Engineer: The target is bacterial 5-hydroxyisourate hydrolase: MISIKKILLSLASLPIILSAAEYQLSTHILDISKGGNAKNVKVELYKLENNNQWTKIDEKYTGENGRITDFLPYTNTQNTVSGVYKLKFYTKDYFDKENTKSFYPYIEVGFEASKDQKHYHVPLTLSPFGYSTYRGS

The starting minibinder is: QTLEERALNLIKNSDDPAEMDILGQQYVRLMEHEVAEARAAGASDERVEELERQARQGERDIRRYIRRKRRRQQ

The predicted pose of the binder on its target:
Amino acid sequence: MISIKKILLSLASLPIILSAAEYQLSTHILDISKGGNAKNVKVELYKLENNNQWTKIDEKYTGENGRITDFLPYTNTQNTVSGVYKLKFYTKDYFDKENTKSFYPYIEVGFEASKDQKHYHVPLTLSPFGYSTYRGS
Amino acid sequence: QTLEERALNLIKNSDDPAEMDILGQQYVRLMEHEVAEARAAGASDERVEELERQARQGERDIRRYIRRKRRRQQ
């Protein structure tokens, strides 16, 4: 049985457990050349604005499981996340840390989101000299 | 650990049929790159043919594994 002090401290240090947060965009990077998740990869999120300019709206790093699950938080007070977005994956920096030659300085994936969809998954399967992406689940 | 073994590891741990197919396609592309790189580096015809045989065998092994796994998941 966990003491009340331990439970309160745990809840204070892990507020995500107690909150109902929804996110509308996730990604996952698999590195086929090593047969595992691509950890600690920088990924930037951009939105295309009405003046045809890209605005950086977020920047995160893939976790130990190769994922980012908390792009585009849902809020009830804002209209939809609809629009044209792109993810910029800093894959050369990742391979450089692995002492692996690679071809792409970065990889950008543009996509269109609509308010009719609850969630988008835009994964990347990665090798030093090739990649694939698709709309996942 | 060979590239084939690495690709099969990812496919083994995947629950997404589209991801499995993409991983197989990526294996083929990476092996094609390795063959081209070996040629550009001046590898002998015999070595290049060996790499090509490995690539074809790995592709067959991976496609067979994916088919079997998808049947078990259905």
């Amino acid at each position: 049985m966990i003491s009340i002090k331990k439970i309160l401290l745990s809840l204070a240090s892990l507020p995500i457990i107690l909150s109902a947060a929804e996110y509308q965009l996730s990604t996952h990077i698999l590195d086929i050349s090593k047969g595992g998740n691509a950890k600690n990869v920088k990924v930037e999120l951009y939105k295309l604005e009405n003046n045809n300019q890209w605005t950086k709206i977020d920047e995160k790093y893939t976790g130990e499981n190769g994922r980012i699950t908390d792009f585009l938080p849902y809020t009830n007070t804002q209209n939809t996340v609809s629009g044209v977005y792109k993810l910029k994956f800093y894959t050369k920096d990742y391979f450089d840390k692995e002492n692996t030659k690679s071809f792409y300085p970065y990889i950008e994936v543009g996509f269109e989101a609509s308010k009719d969809q609850k969630h988008y998954h835009v994964p990347l399967t990665l090798s030093p000299f090739g990649y694939s992406t698709y709309r996942g689940s | 650990q060979t590239l084939e073994e690495r690709a099969l590891n990812l496919i083994k741990n995947s629950d997404d049929p589209a991801e499995m197919d993409i991983l197989g396609q990526q294996y083929v592309r990476l092996m094609e790159h390795e063959v081209a790189e070996a040629r550009a580096a001046g590898a002998s015809d015999e070595r290049v043919e060996e790499l090509e045989r490995q690539a074809r065998q790995g592709e067959r092994d991976i496609r067979r594994y994916i088919r079997r796994k998808r049947r078990r998941q259905q």

Analyst: Every structure and outcome here is computed, not measured, with effects judged by comparing predicted interfaces.

Engineer: Binder Glu19, on helix 2, rests against target Leu30. Does Glu19 to Lys leave affinity intact?

Analyst: No, predicted affinity drops sharply, and the parent sequence stays. No reliable bound structure emerges. The charge reversal may be responsible, though a contact with leucine doesn't explain why.

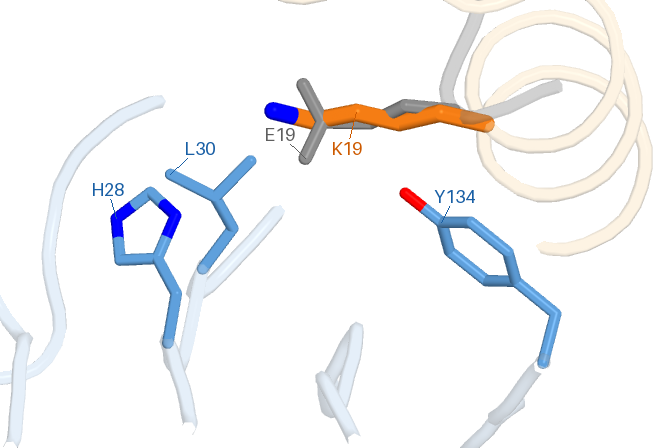
Glu19 to Lys, with the old side chain gray, the new orange, and target His28, Leu30 and Tyr134 blue. The close-ups each come from a single predicted structure, whose polar contacts are dashed; only those that persist from model to model count as bonds in the text.

Engineer: Further along helix 2, binder His33 touches target Phe129. How would you describe the impact of His33 to Phe?

Analyst: Negligible, most likely, so it isn't kept. The modelled Phe33 meets the same residue, and binder Leu30 picks up target Ser33. Either ring seems adequate beside Phe129.

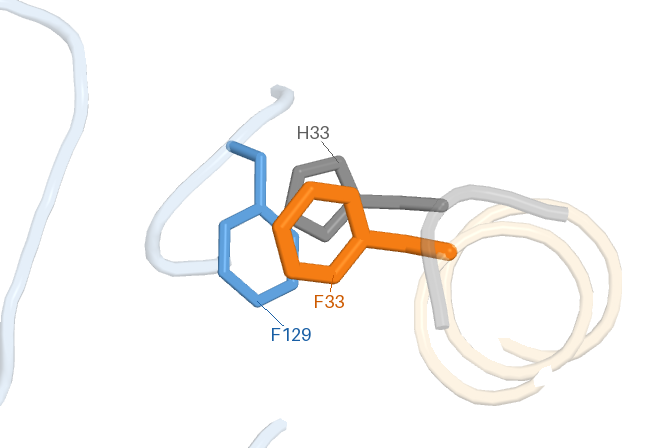
His33 to Phe beside target Phe129.

Engineer: Binder Arg6, on helix 1, hydrogen-bonds to target Ser33's backbone and lies against Lys34 and Gly35. Binder Gln26, on helix 2, touches target Ile32 and Tyr131 and bonds to Thr125's backbone. Does Arg6 to Glu with Gln26 to Phe bind more tightly than the parent sequence?

Analyst: No; predicted binding is far weaker, with no dependable placement, and both are dropped. An acid may suit that target loop poorly, or the ring may crowd its site, but their effects can't be separated.

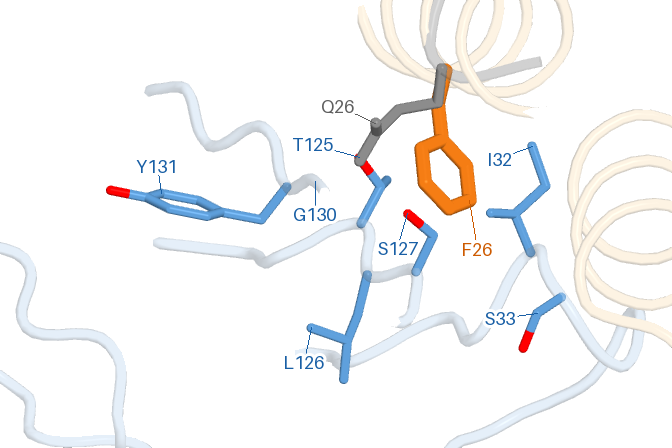
Gln26 to Phe, overlaid on the parent's pose, near target Ile32, Thr125 and Tyr131.

Engineer: Binder Leu10, on helix 1, nestles among target Leu30, Ile32, Gly35 and Gly36, and binder Glu19 shares that Leu30. True or false: Leu10 to Tyr with Glu19 to Arg would cost some binding.

Analyst: True, much of the predicted binding is lost, and neither is kept. The binder finds no convincing position. Tyrosine's bulk, the reversed charge or both could be responsible.

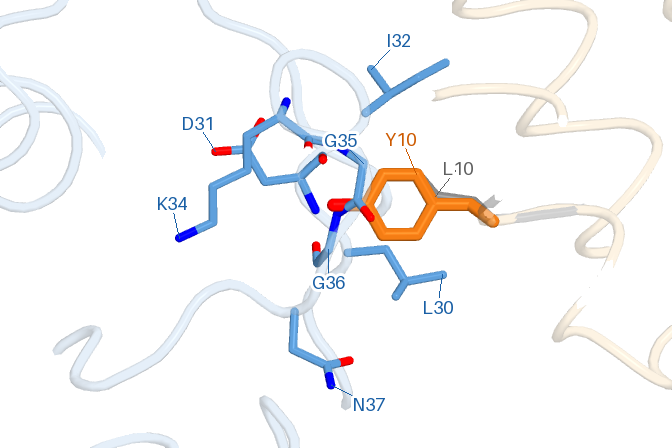
Leu10 to Tyr, overlaid on the parent's pose, near target Leu30, Ile32, Gly35 and Gly36.

Engineer: Back to binder Arg6, along target Ser33 through Gly35. Verdict on Arg6 to Lys?

Analyst: Beneficial in the prediction, so it enters the parent sequence. Lysine keeps the backbone hydrogen bond and both neighbors, while binder Leu30 gains target Ser33. A slimmer positive side chain may fit the loop better, though the contacts hardly change.

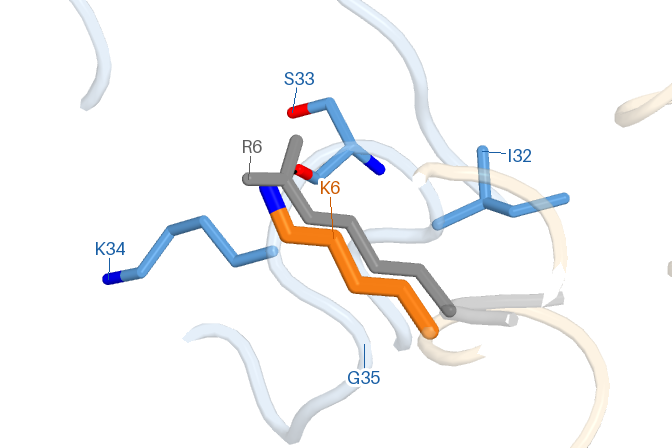
Arg6 to Lys beside target Ile32, Ser33, Lys34 and Gly35.

Engineer: Binder Leu10 covers target Leu30, Ile32 and the two glycines, while binder Glu37, on helix 2, has no lasting contact. If we make Leu10 to Ala and Glu37 to Ala, do we lose affinity?

Analyst: Yes, computed affinity falls steeply, leaving no trustworthy complex, and both are discarded. Alanine probably leaves a hydrophobic patch uncovered at position 10, although this round doesn't isolate that swap.

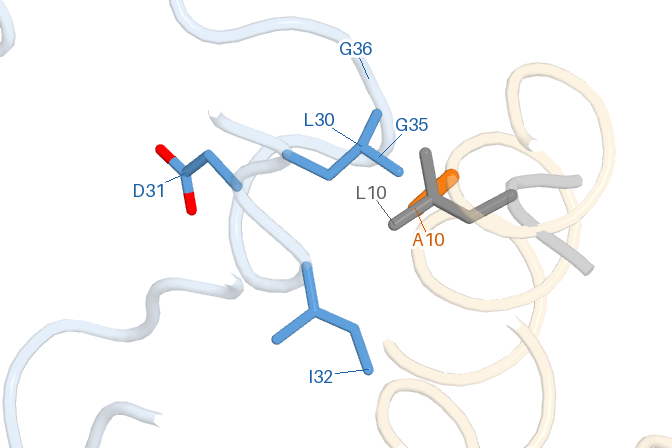
Leu10 to Ala among target Leu30, Ile32, Gly35 and Gly36.

Engineer: Binder Glu19 touches target Leu30, and the binder's own Leu30, on helix 2, meets target Ser33 and Ser127. Does Glu19 to Asn with Leu30 to Met leave affinity intact?

Analyst: No, predicted affinity drops heavily, so the parent sequence stands. The binder's placement is uncertain. Simply losing the acid may be costly, but methionine could contribute.

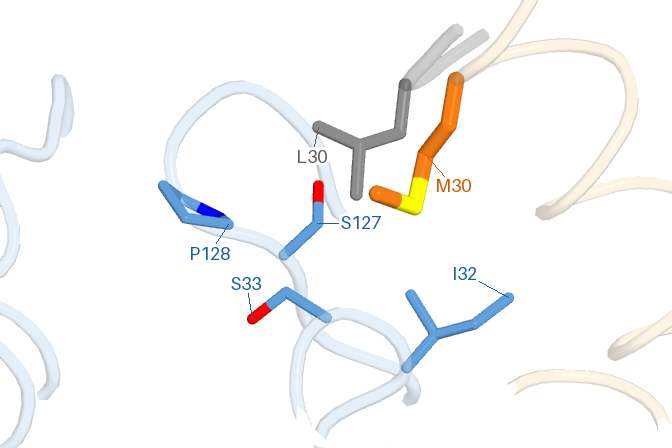
Binder Leu30 to Met near target Ile32, Ser33, Ser127 and Pro128.

Engineer: How would you describe the impact of binder Glu19 to Arg alone, next to target Leu30?

Analyst: Strongly negative, most likely, and it isn't kept. No credible complex is predicted, so arginine is harmful even without the earlier Tyr10. Together with lysine, this suggests the site disfavors positive charge.

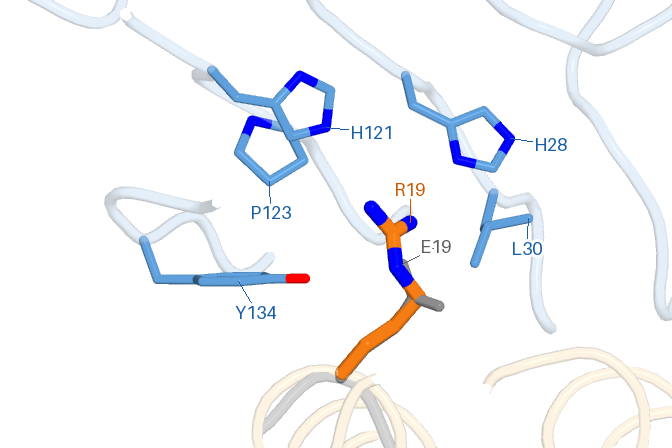
Glu19 to Arg, overlaid on the parent's pose, near target His28, Leu30, His121 and Tyr134.

Engineer: On helix 2, binder Ile22 touches target Thr125 and Tyr134. Binder Gln26 hydrogen-bonds to that threonine and contacts target Ile32 and Tyr131. Does Ile22 to Val with Gln26 to Met bind more tightly than the parent sequence?

Analyst: Yes, it is predicted to bind more tightly, and both carry forward. Val22 keeps its partners, while Met26 spreads across target Ile32, Thr125, Leu126, Tyr131 and Ser132. Binder Leu23 and Leu30 gain target Ile32, though the latter leaves Ser33, and binder Asp16 loses its bond to target Tyr134. Broader nonpolar packing may outweigh the lost hydrogen bonds, but credit belongs to the pair.

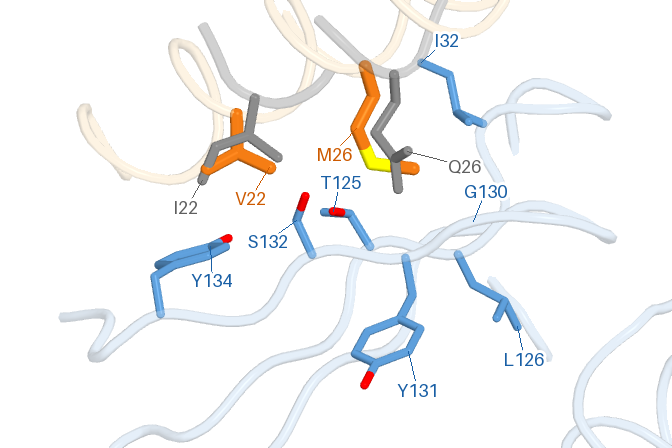
Gln26 to Met and Ile22 to Val against target Ile32, Thr125, Tyr131 and Tyr134.

Engineer: Binder Met26 occupies that patch, and binder Glu19 now hydrogen-bonds to target His28 while touching Leu30 and Tyr134. True or false: Glu19 to Met with Met26 to Lys would cost some binding.

Analyst: True, modelled binding suffers greatly, and neither stays. Without a reliable structure, I can only suspect the loss of glutamate's hydrogen bonding, the burial of lysine's charge, or both.

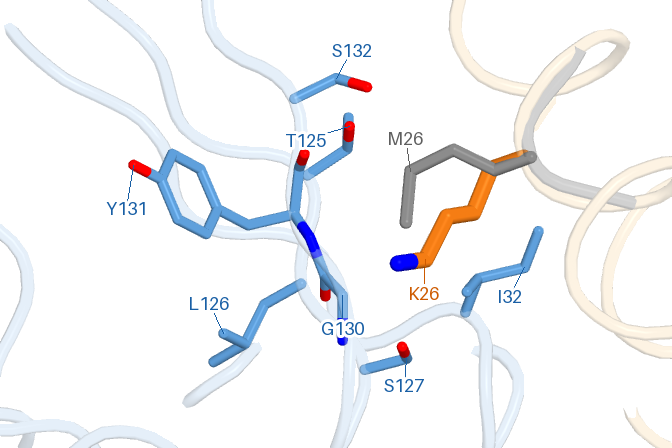
Met26 to Lys, overlaid on the parent's pose, near target Ile32, Thr125, Leu126 and Tyr131.

Engineer: Binder Gln1, at the chain's tip, has no stable contact, and binder Leu30 touches target Ile32 and Ser127. Verdict on Gln1 to Met with Leu30 to Tyr?

Analyst: Beneficial, as computed, and both join the parent sequence. Tyr30 keeps those partners and adds target Ser33 and Phe129, while Met1 stays unengaged. Binder Leu23 loses target Ile32, and binder Met26 loses target Ser132. The ring plausibly helps by bridging two target loops, though it isn't tested alone.

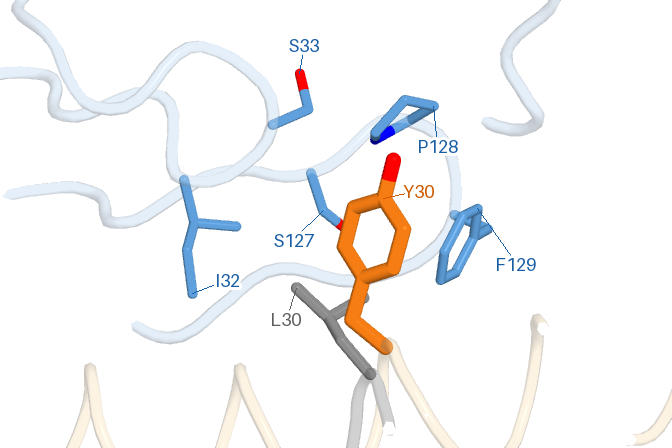
Binder Leu30 to Tyr near target Ile32, Ser33, Ser127 and Phe129.

Engineer: Binder Tyr30 spans those loops, and binder Glu19 lies against target Leu30 and Tyr134, hydrogen-bonding to the latter. If we make Glu19 to Tyr and Tyr30 to Phe, do we lose affinity?

Analyst: Yes, expected affinity falls a long way, and both are dropped. No clear binding mode remains. Losing the acid fits earlier rounds, so this says little about Tyr30's hydroxyl.

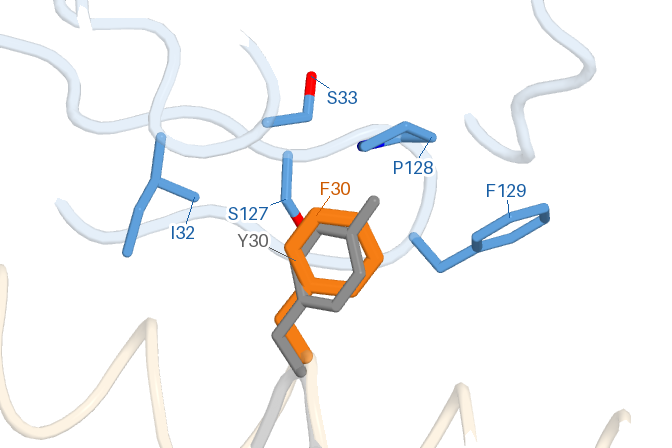
Tyr30 to Phe near target Ile32, Ser33, Ser127 and Phe129.

Engineer: On helix 2, binder Ala18 touches target Tyr134, and binder Tyr27 just grazes target Ile32. Does Ala18 to Val with Tyr27 to Phe leave affinity intact?

Analyst: Predicted affinity actually increases, and both are kept. Their partners are unchanged, so the contacts don't explain the gain. Valine may cover more of the target's ring, but either swap could matter.

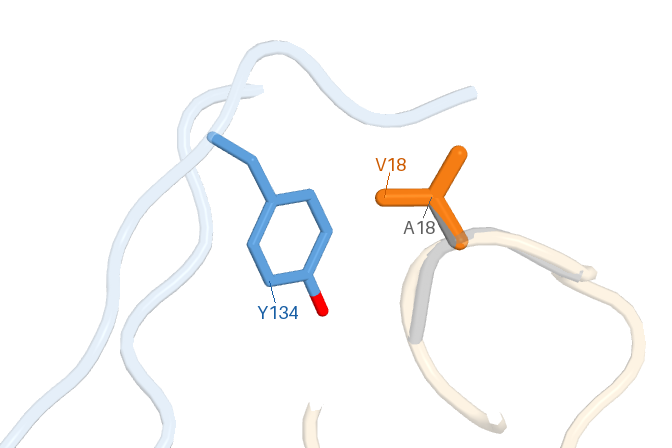
Ala18 to Val beside target Tyr134.

Engineer: Binder Glu19 still meets target Leu30 and Tyr134, and binder His33 meets target Phe129. How would you describe the impact of Glu19 to Tyr with His33 to Leu?

Analyst: Very negative, most likely, so the parent sequence stays. The prediction settles on no firm arrangement. Replacing glutamate is again the likelier cause, leaving leucine's own effect unknown.

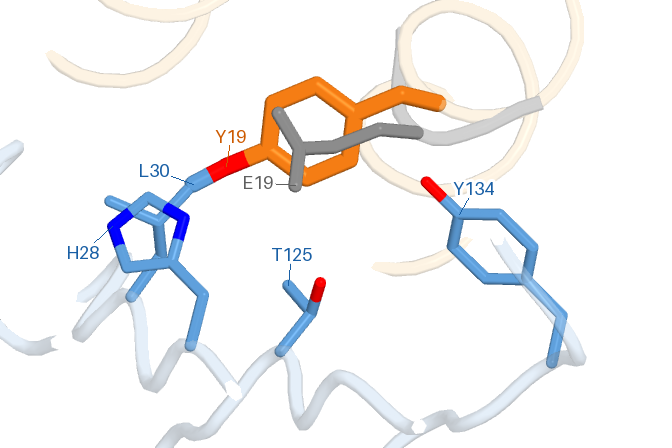
Glu19 to Tyr near target His28, Leu30, Thr125 and Tyr134.

Engineer: Binder Val22 contacts target Thr125 and Tyr134, and binder Met26 contacts target Ile32, Thr125, Leu126 and Tyr131. Does Val22 to Ile with Met26 to Leu bind more tightly than the parent sequence?

Analyst: No; predicted binding is weaker, and neither is kept. Ile22 adds target Ser132, while Leu26 trades target Tyr131 for Ser127 and Gly130. Target Tyr134 switches its packing and hydrogen bond from binder Glu19 to binder Asp16. Extra bulk at 22 or branching at 26 may shift the helix unfavorably.

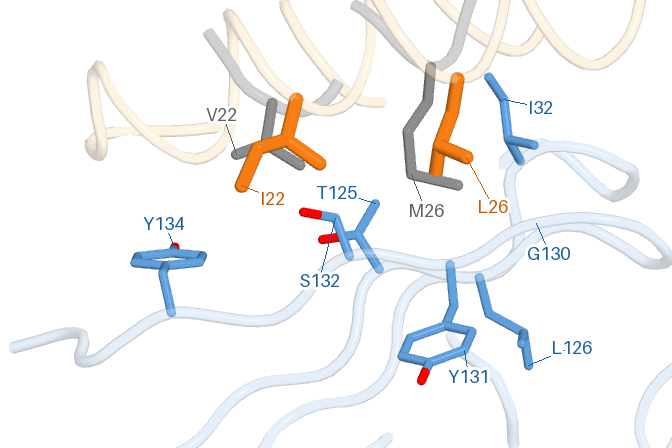
Met26 to Leu and Val22 to Ile against target Ile32, Thr125, Tyr131 and Tyr134.

Engineer: Binder Leu10 sits on target Leu30, Ile32, Gly35 and Gly36, and binder Glu19 on target Leu30 and Tyr134. True or false: Leu10 to Pro with Glu19 to Tyr would cost some binding.

Analyst: True, the predicted loss is large, with no believable docking, and both are discarded. Proline may distort helix 1, on top of any cost of removing the acid.

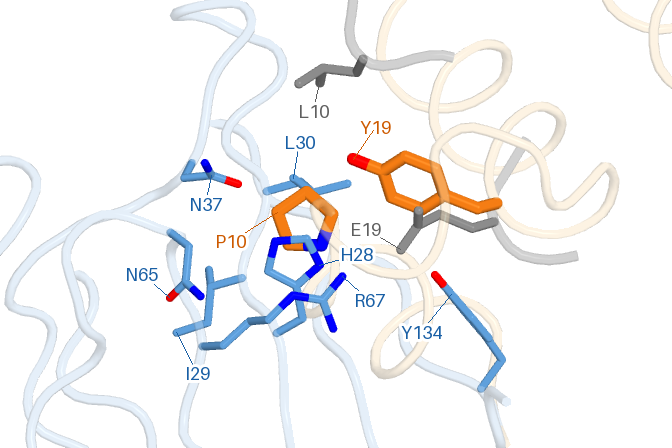
Leu10 to Pro and Glu19 to Tyr, overlaid on the parent's pose, near target His28, Leu30 and Tyr134.

Engineer: Which design is best overall?

Analyst: This one, predicted to bind far better than the start: MTLEEKALNLIKNSDDPVEMDVLGQMFVRYMEHEVAEARAAGASDERVEELERQARQGERDIRRYIRRKRRRQQ

Its confidently modelled complex carries Gln1 to Met, Arg6 to Lys, Ala18 to Val, Ile22 to Val, Gln26 to Met, Tyr27 to Phe and Leu30 to Tyr in the binder.

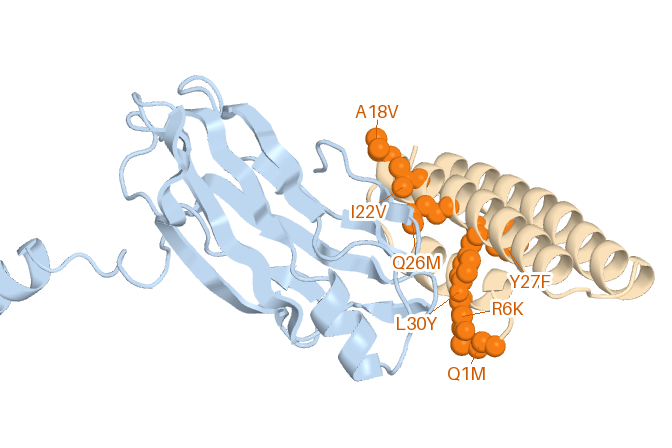
The final complex, with the target pale blue, the binder pale orange and changed side chains as orange spheres.

Engineer: What does this target want from a binder?

Analyst: The predictions favor nonpolar cover over target Leu30, Ile32 and Thr125, edged with hydrogen bonds. On binder helix 1, that means leucine at 10 and lysine at 6, bonding to target Ser33's backbone. On helix 2, they favor glutamate at 19 beside target Tyr134, compact Val22 paired with flexible Met26, and either histidine or phenylalanine at 33 against target Phe129. Binder Tyr30 and Val18 are also favored, each alongside a companion swap.

They argue most clearly against positive charge at binder position 19, and every variant lacking that glutamate fares far worse. On the weaker evidence of paired swaps, they also discourage alanine, tyrosine or proline at 10, an acid at 6, and phenylalanine, lysine or leucine at 26.